How does a small helical binder cover a patch where oily side chains lie among polar and charged ones? Burying hydrocarbon is favorable, but burying a polar group without a partner is costly. That is the problem posed by this site on a bacterial restriction endonuclease subunit S.

Target sequence: MRLGDVCTKISSGATPKGGKEAYKPFGIPLIRSQNVLDWSFTGNGLAFIDEVQAAALANVEVEPHDILLNITGDSVARACMVPGWCTPARVNQHVFIVRPGSDLDPTFLLCFLQSSKPLLLKLASSGATRNALTKGMIEDLEVELPDIETQRAIASLIGQIQQKIILNQQINDYLAA

Starting binder: SMSEEDRAKLIAIIAALISVYAKLERSGEDDEELIEQFKELLRELFQFLMQRVKEEEEEEKKQ

The predicted pose of the binder on its target:
């Protein structure tokens, strides 16, 4: 089936008026491609906007369990789940919100996008002058969708394995400092 | 339901994941080649599991 048929949102946002000079020292997170790593999210260099700026981007509000996907530049096809502490938020034009519907487990969706990364990179490079993923390319991805309990079993196994590697990297970073 | 060959392949993927993880623990997180090997093994595991699901669905359609 098409991924677009089992997601309730696939869209990117915009950079607030004034560019990076308009960012605030605190407020509502504005997620950019630098925050989205494979499997993980980094708060390093996280930008913030105020309520007025966020209201202008209300159509790209990030919700819990959303999958974030980089769609342009050198980081194209990196994907992670948004952490709970970073919601509600907004995304700029370089990040898609990919929101699963009720028949699609969020962690299974992340596993699917990560397994599809070689295909996503190939799709992005097939464009004209820039690495870019379009909404249509993501909506048209073919996904085999087992029942929700099977999705959760697969996602739990792969997610636990991946979570062990992320935790170990964080401990090693601390000890090396 | 899972054949002997399929079970052996699953065990091999899991063993490879454990082996690469152990090497990352010894060498630290700076080994980008080992990190990429680990990610590729996760892709293989996901694809293996999804192939089992696809085969089960195809058998159900034939019945």

All structures and binding outcomes here come from computation, not measurement. Each mutant is compared with the reference, the best design so far.

## Mutant 1

Q: Binder E29, in a loop, grazes target Q169 and N172, while binder L49 rests on target I154. What does E29→Q/L49→F do?

A: Predicted binding is essentially unchanged, and the reference stays. Q29 lies against target N168 and Q169, and F49 adds target L157, but the extra contact brings no clear benefit.

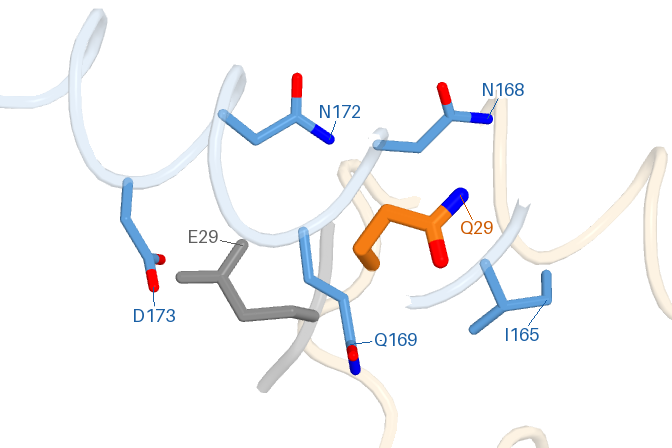
E29→Q near target N168 and Q169, with the old side chain gray, the new one orange and target residues blue. Each close-up shows one of several predicted models, with close polar atoms joined by dashes; the discussion ignores those that don't recur across predictions.

## Mutant 2

Q: Binder L17 brushes target I161, and binder F46 nestles among target F108, C111, F112, S115, I154 and I158. How does L17→F/F46→L fare?

A: It is predicted to diminish binding, and no reliable pose emerges. Leucine may underfill the pocket around position 46, though F17 could also be responsible.

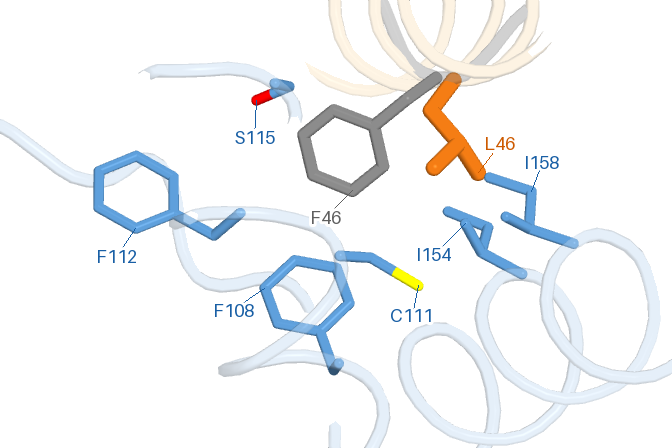
F46→L overlaid on the reference pose, among target F108, F112 and I154.

## Mutant 3

Q: Binder E29 skims target Q169 and N172, and binder V53 sits on target P146. What follows from E29→Y/V53→A?

A: This pair is predicted to boost binding and becomes the reference. Y29 lies on target I165, N168 and Q169, hydrogen-bonding to N168 and, through backbone, to Q169. A53 only grazes target P146 and T150, while a repulsion between binder E57 and target E144 disappears. Tyrosine plausibly suits this partly oily, partly polar edge, but either mutation could contribute.

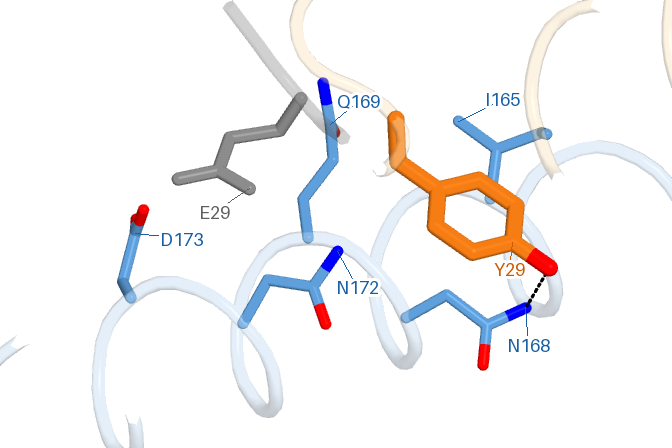
E29→Y beside target I165, N168 and Q169.

## Mutant 4

Q: Binder Y29 covers target I165, N168 and Q169, and binder R43 leans on target Q114, S115 and P118. What about Y29→S/R43→Q?

A: The mutations are predicted to diminish binding sharply, leaving the binder's placement uncertain. Both shorten a side chain, so lost surface coverage is a possible cause.

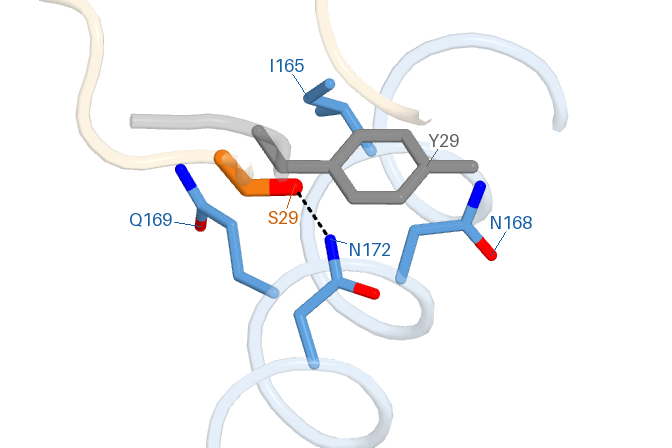
Y29→S near target I165, N168 and Q169.

## Mutant 5

Q: Binder Y29 hydrogen-bonds to target N168, and binder F46 occupies the pocket by target F108 and F112. What happens with Y29→F/F46→R?

A: Expected binding drops steeply, with no trustworthy pose. Arginine would bring a charge into largely oily surroundings, which probably matters more than losing a hydroxyl at position 29.

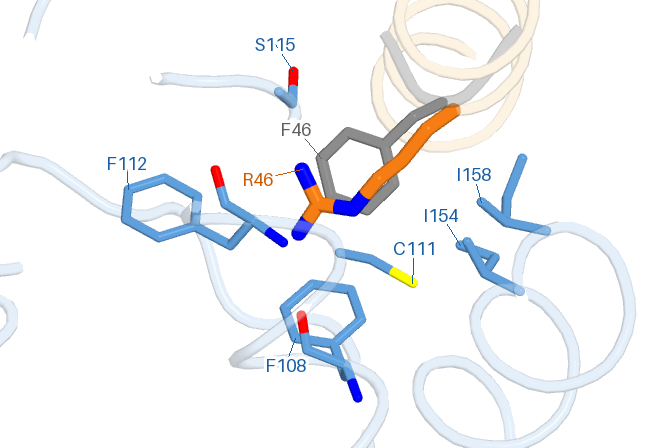
F46→R superimposed on the reference pose, facing target F108, F112 and I158.

## Mutant 6

Q: Binder R43 touches target Q114, S115 and P118, a helical turn from binder F46 in its pocket. How does R43→S/F46→R compare?

A: It is predicted to diminish binding greatly and yields no dependable pose. Arginine at 46 is shared with mutant 5, strengthening the suspicion against it, although it never appears alone.

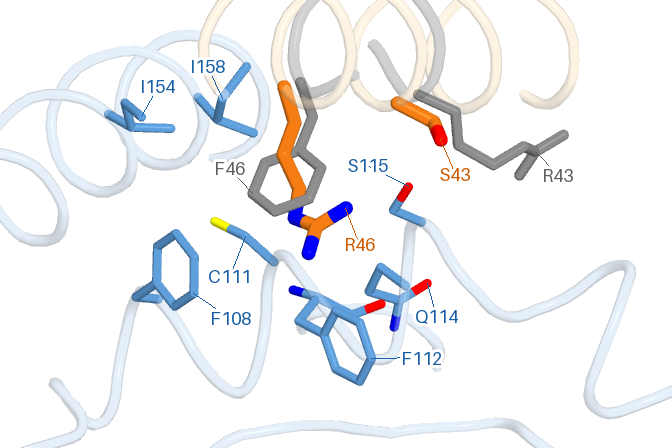
F46→R/R43→S laid onto the reference pose, near target F112, Q114 and S115.

## Mutant 7

Q: Binder L45 contacts target I158, and binder L49 contacts target I154 and I158. Where does L45→M/L49→A lead?

A: Modelled binding weakens, and the pose is unresolved. Alanine probably cannot reach the isoleucines, while flexible methionine may add a cost of its own.

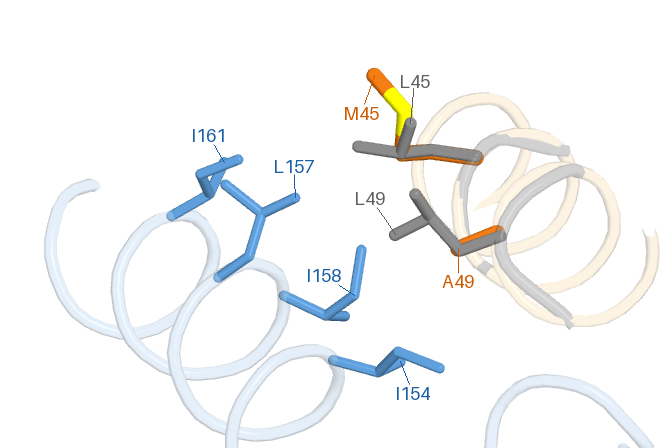
L45→M/L49→A opposite target I154, L157 and I158.

## Mutant 8

Q: Binder Y21 lies on target K164 and I165 and hydrogen-bonds to N168. Binder L42 meets target I158, I161 and Q162. What does Y21→L/L42→Y bring?

A: Together they are predicted to diminish binding severely, with no convincing pose. Leucine cannot make Y21's hydrogen bond, and a ring at 42 may crowd the interface.

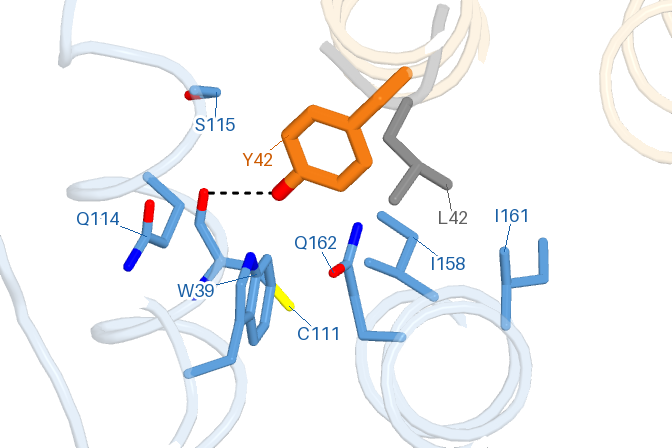
L42→Y amid target I158, I161 and Q162.

## Mutant 9

Q: Binder K39 forms a salt bridge with target D38, and binder M50 touches target F108, E144 and P146. What comes of K39→F/M50→V?

A: The change is predicted to boost binding, making this the reference. F39 settles against target W39, and V50 keeps F108. Binder A53 and E57 now rest on target P146, with E57 hydrogen-bonding to the backbone of target D147. Aromatic contact may outweigh the salt bridge, or the smaller valine may let the helix sit closer.

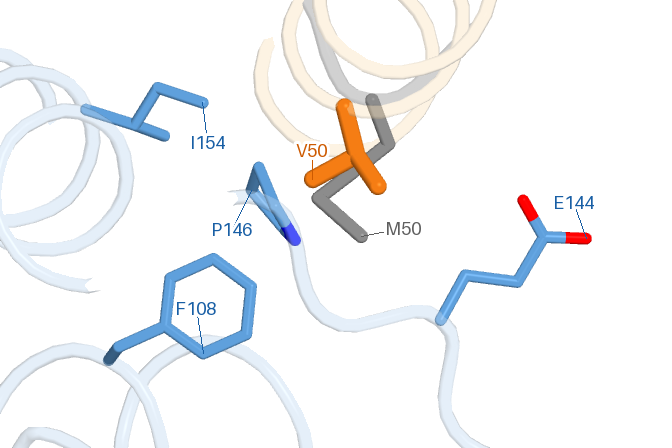
M50→V beside target F108, E144 and P146.

## Mutant 10

Q: Binder L17 has no lasting target contact, while binder F38 lies on target I161 and I165. What is the effect of L17→Y/F38→Y?

A: These tyrosines are predicted to boost binding and are carried forward. The pose shifts: Y17 covers target I161 and hydrogen-bonds to Q162, while Y38 hydrogen-bonds to target W39 and Q162. Binder I18 reaches target I161 and binder F39 reaches target Q114 and K117, though hydrogen bonds to target N168 and N172 are lost. The hydroxyls probably help by pairing with polar groups beside the oily surface.

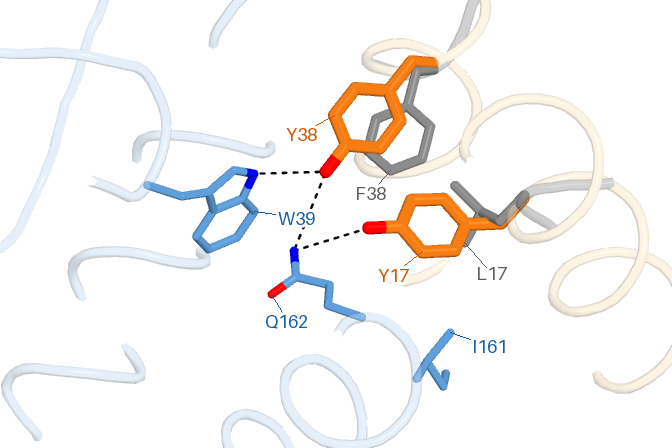
L17→Y/F38→Y near target W39, I161 and Q162, with the old binder laid onto the new pose.

## Mutant 11

Q: Binder V50 contacts target F108 and E144, and binder A53 contacts target P146. How does V50→T/A53→G turn out?

A: Computed binding declines. T50 retains target E144 but loses F108, and G53 scarcely reaches P146. Each mutation removes a methyl group, probably weakening the nonpolar contact, and glycine may also loosen the helix.

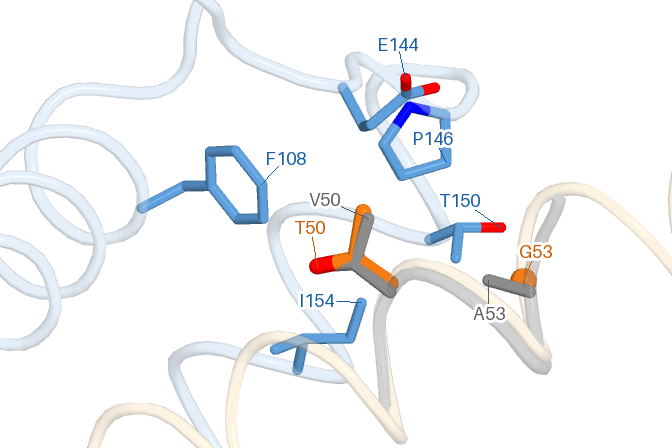
V50→T/A53→G by target F108, E144 and P146.

## Mutant 12

Q: Binder Y21 rests on target Q162 and I165, and binder L49 on target I154, L157 and I158. What does Y21→I/L49→Y do?

A: It is predicted to diminish binding by a wide margin. The pose moves, I21 keeps only target I165, and Y49 loses I158. Binder I18 also leaves target I161, and binder F39 leaves target Q114. A smaller residue at 21 and a larger one at 49 may together tilt the binder.

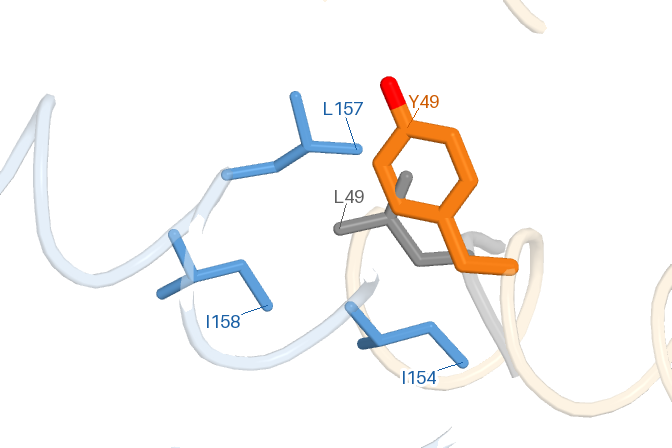
L49→Y against target I154, L157 and I158.

## Mutant 13

Q: Binder L49 lies along target I154, L157 and I158, whereas binder K61 makes no regular contact. What about L49→Y/K61→A?

A: Predicted binding falls. Y49 keeps leucine's partners and A61 stays clear of the target, but binder I18 loses target I161 and binder K54 loses target P146. Tyrosine is the likelier cause. Since phenylalanine was tolerated in mutant 1, albeit in an earlier pose, the hydroxyl may be the problem.

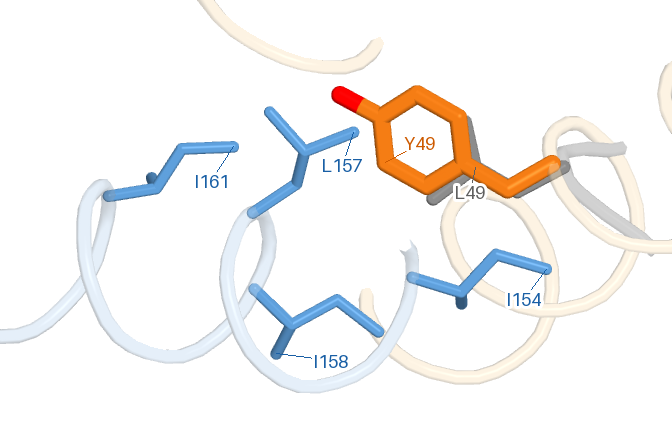
L49→Y alongside target I154, L157, I158 and I161.

## Mutant 14

Q: Binder R43 now only brushes target S115 and P118, and binder L49 covers target I154, L157 and I158. How does R43→G/L49→Y fare?

A: The pair is predicted to diminish binding. G43 grazes target S115, Y49 holds leucine's contacts, and binder K54 again leaves target P146. This adds to the case against Y49, though glycine could also destabilize the helix.

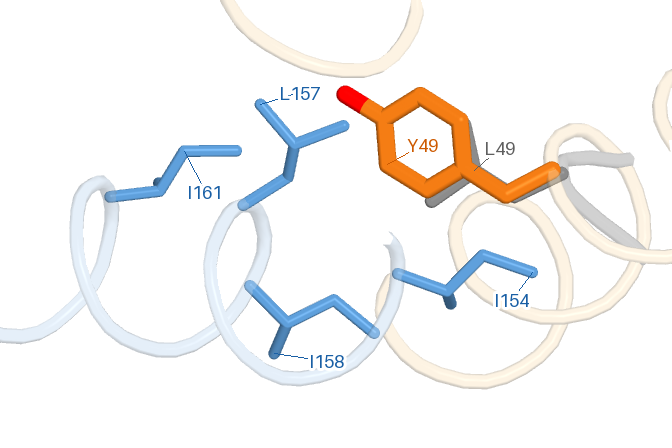
L49→Y facing target I154, L157 and I158.

## Mutant 15

Q: Binder Y17 covers target I161 and hydrogen-bonds to Q162. Binder F46 meets target F108, C111, F112, S115 and I154. What follows from Y17→Q/F46→V?

A: Weaker binding is expected. Q17 hardly touches target I161 and makes no bond to Q162, while V46 keeps only S115. Removing both rings probably leaves oily target surface uncovered.

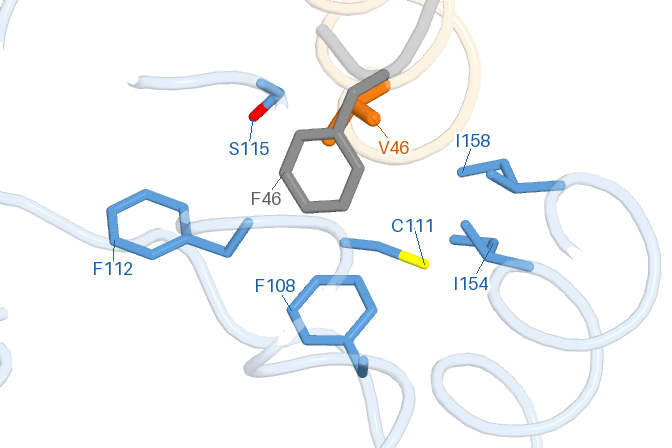
F46→V in the pocket of target F108, C111, F112 and S115.

## Mutant 16

Q: Binder Y17 engages target I161 and Q162, and binder L49 engages target I154, L157 and I158. What happens with Y17→S/L49→R?

A: This is predicted to diminish binding drastically, and no credible pose forms. Serine is probably too short to replace tyrosine, and arginine would put a charge against hydrocarbon.

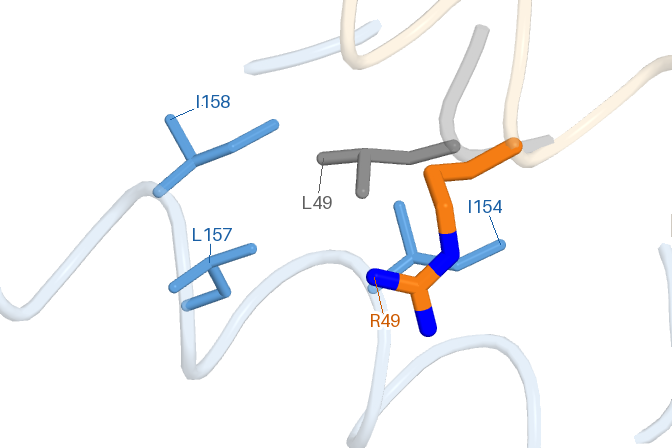
L49→R near target I154, L157 and I158.

## What the target asks for

The best design is mutant 10, which carries L17→Y/E29→Y/F38→Y/K39→F/M50→V/V53→A and is predicted, with a confidently modelled interface, to bind far better than the start.

Final binder: SMSEEDRAKLIAIIAAYISVYAKLERSGYDDEELIEQYFELLRELFQFLVQRAKEEEEEEKKQ

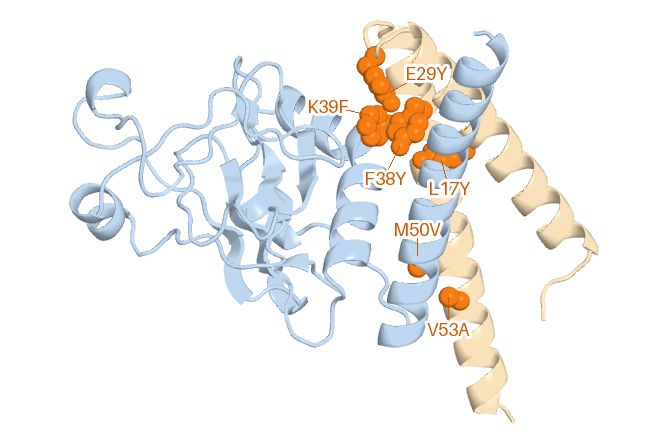
The final complex, with the target pale blue, the binder pale orange and the mutated side chains as orange spheres.

The predictions favor a nonpolar center: phenylalanine at binder position 46 for the pocket around target F108 and F112, leucine at 49 for target I154, L157 and I158, and the small nonpolar V50 and A53 facing target F108 and P146.

Where target I161 and I165 border Q162 and W39, they favor tyrosines at binder 17, 21 and 38, combining rings with hydroxyls, supported by binder I14 and I18. Binder F39 and L42 cover the area around target Q114, while binder K54 and E57 hydrogen-bond to the target backbone at L145 and D147. Binder Y29 arrives with a predicted gain but is not among the final pose's steady contacts.

Because mutations come in pairs, individual effects remain inferences. The predictions nonetheless argue against arginine at binder 46 or 49, tyrosine at 49, smaller residues at 21, 46 or 49, and stripping methyl groups from V50 and A53.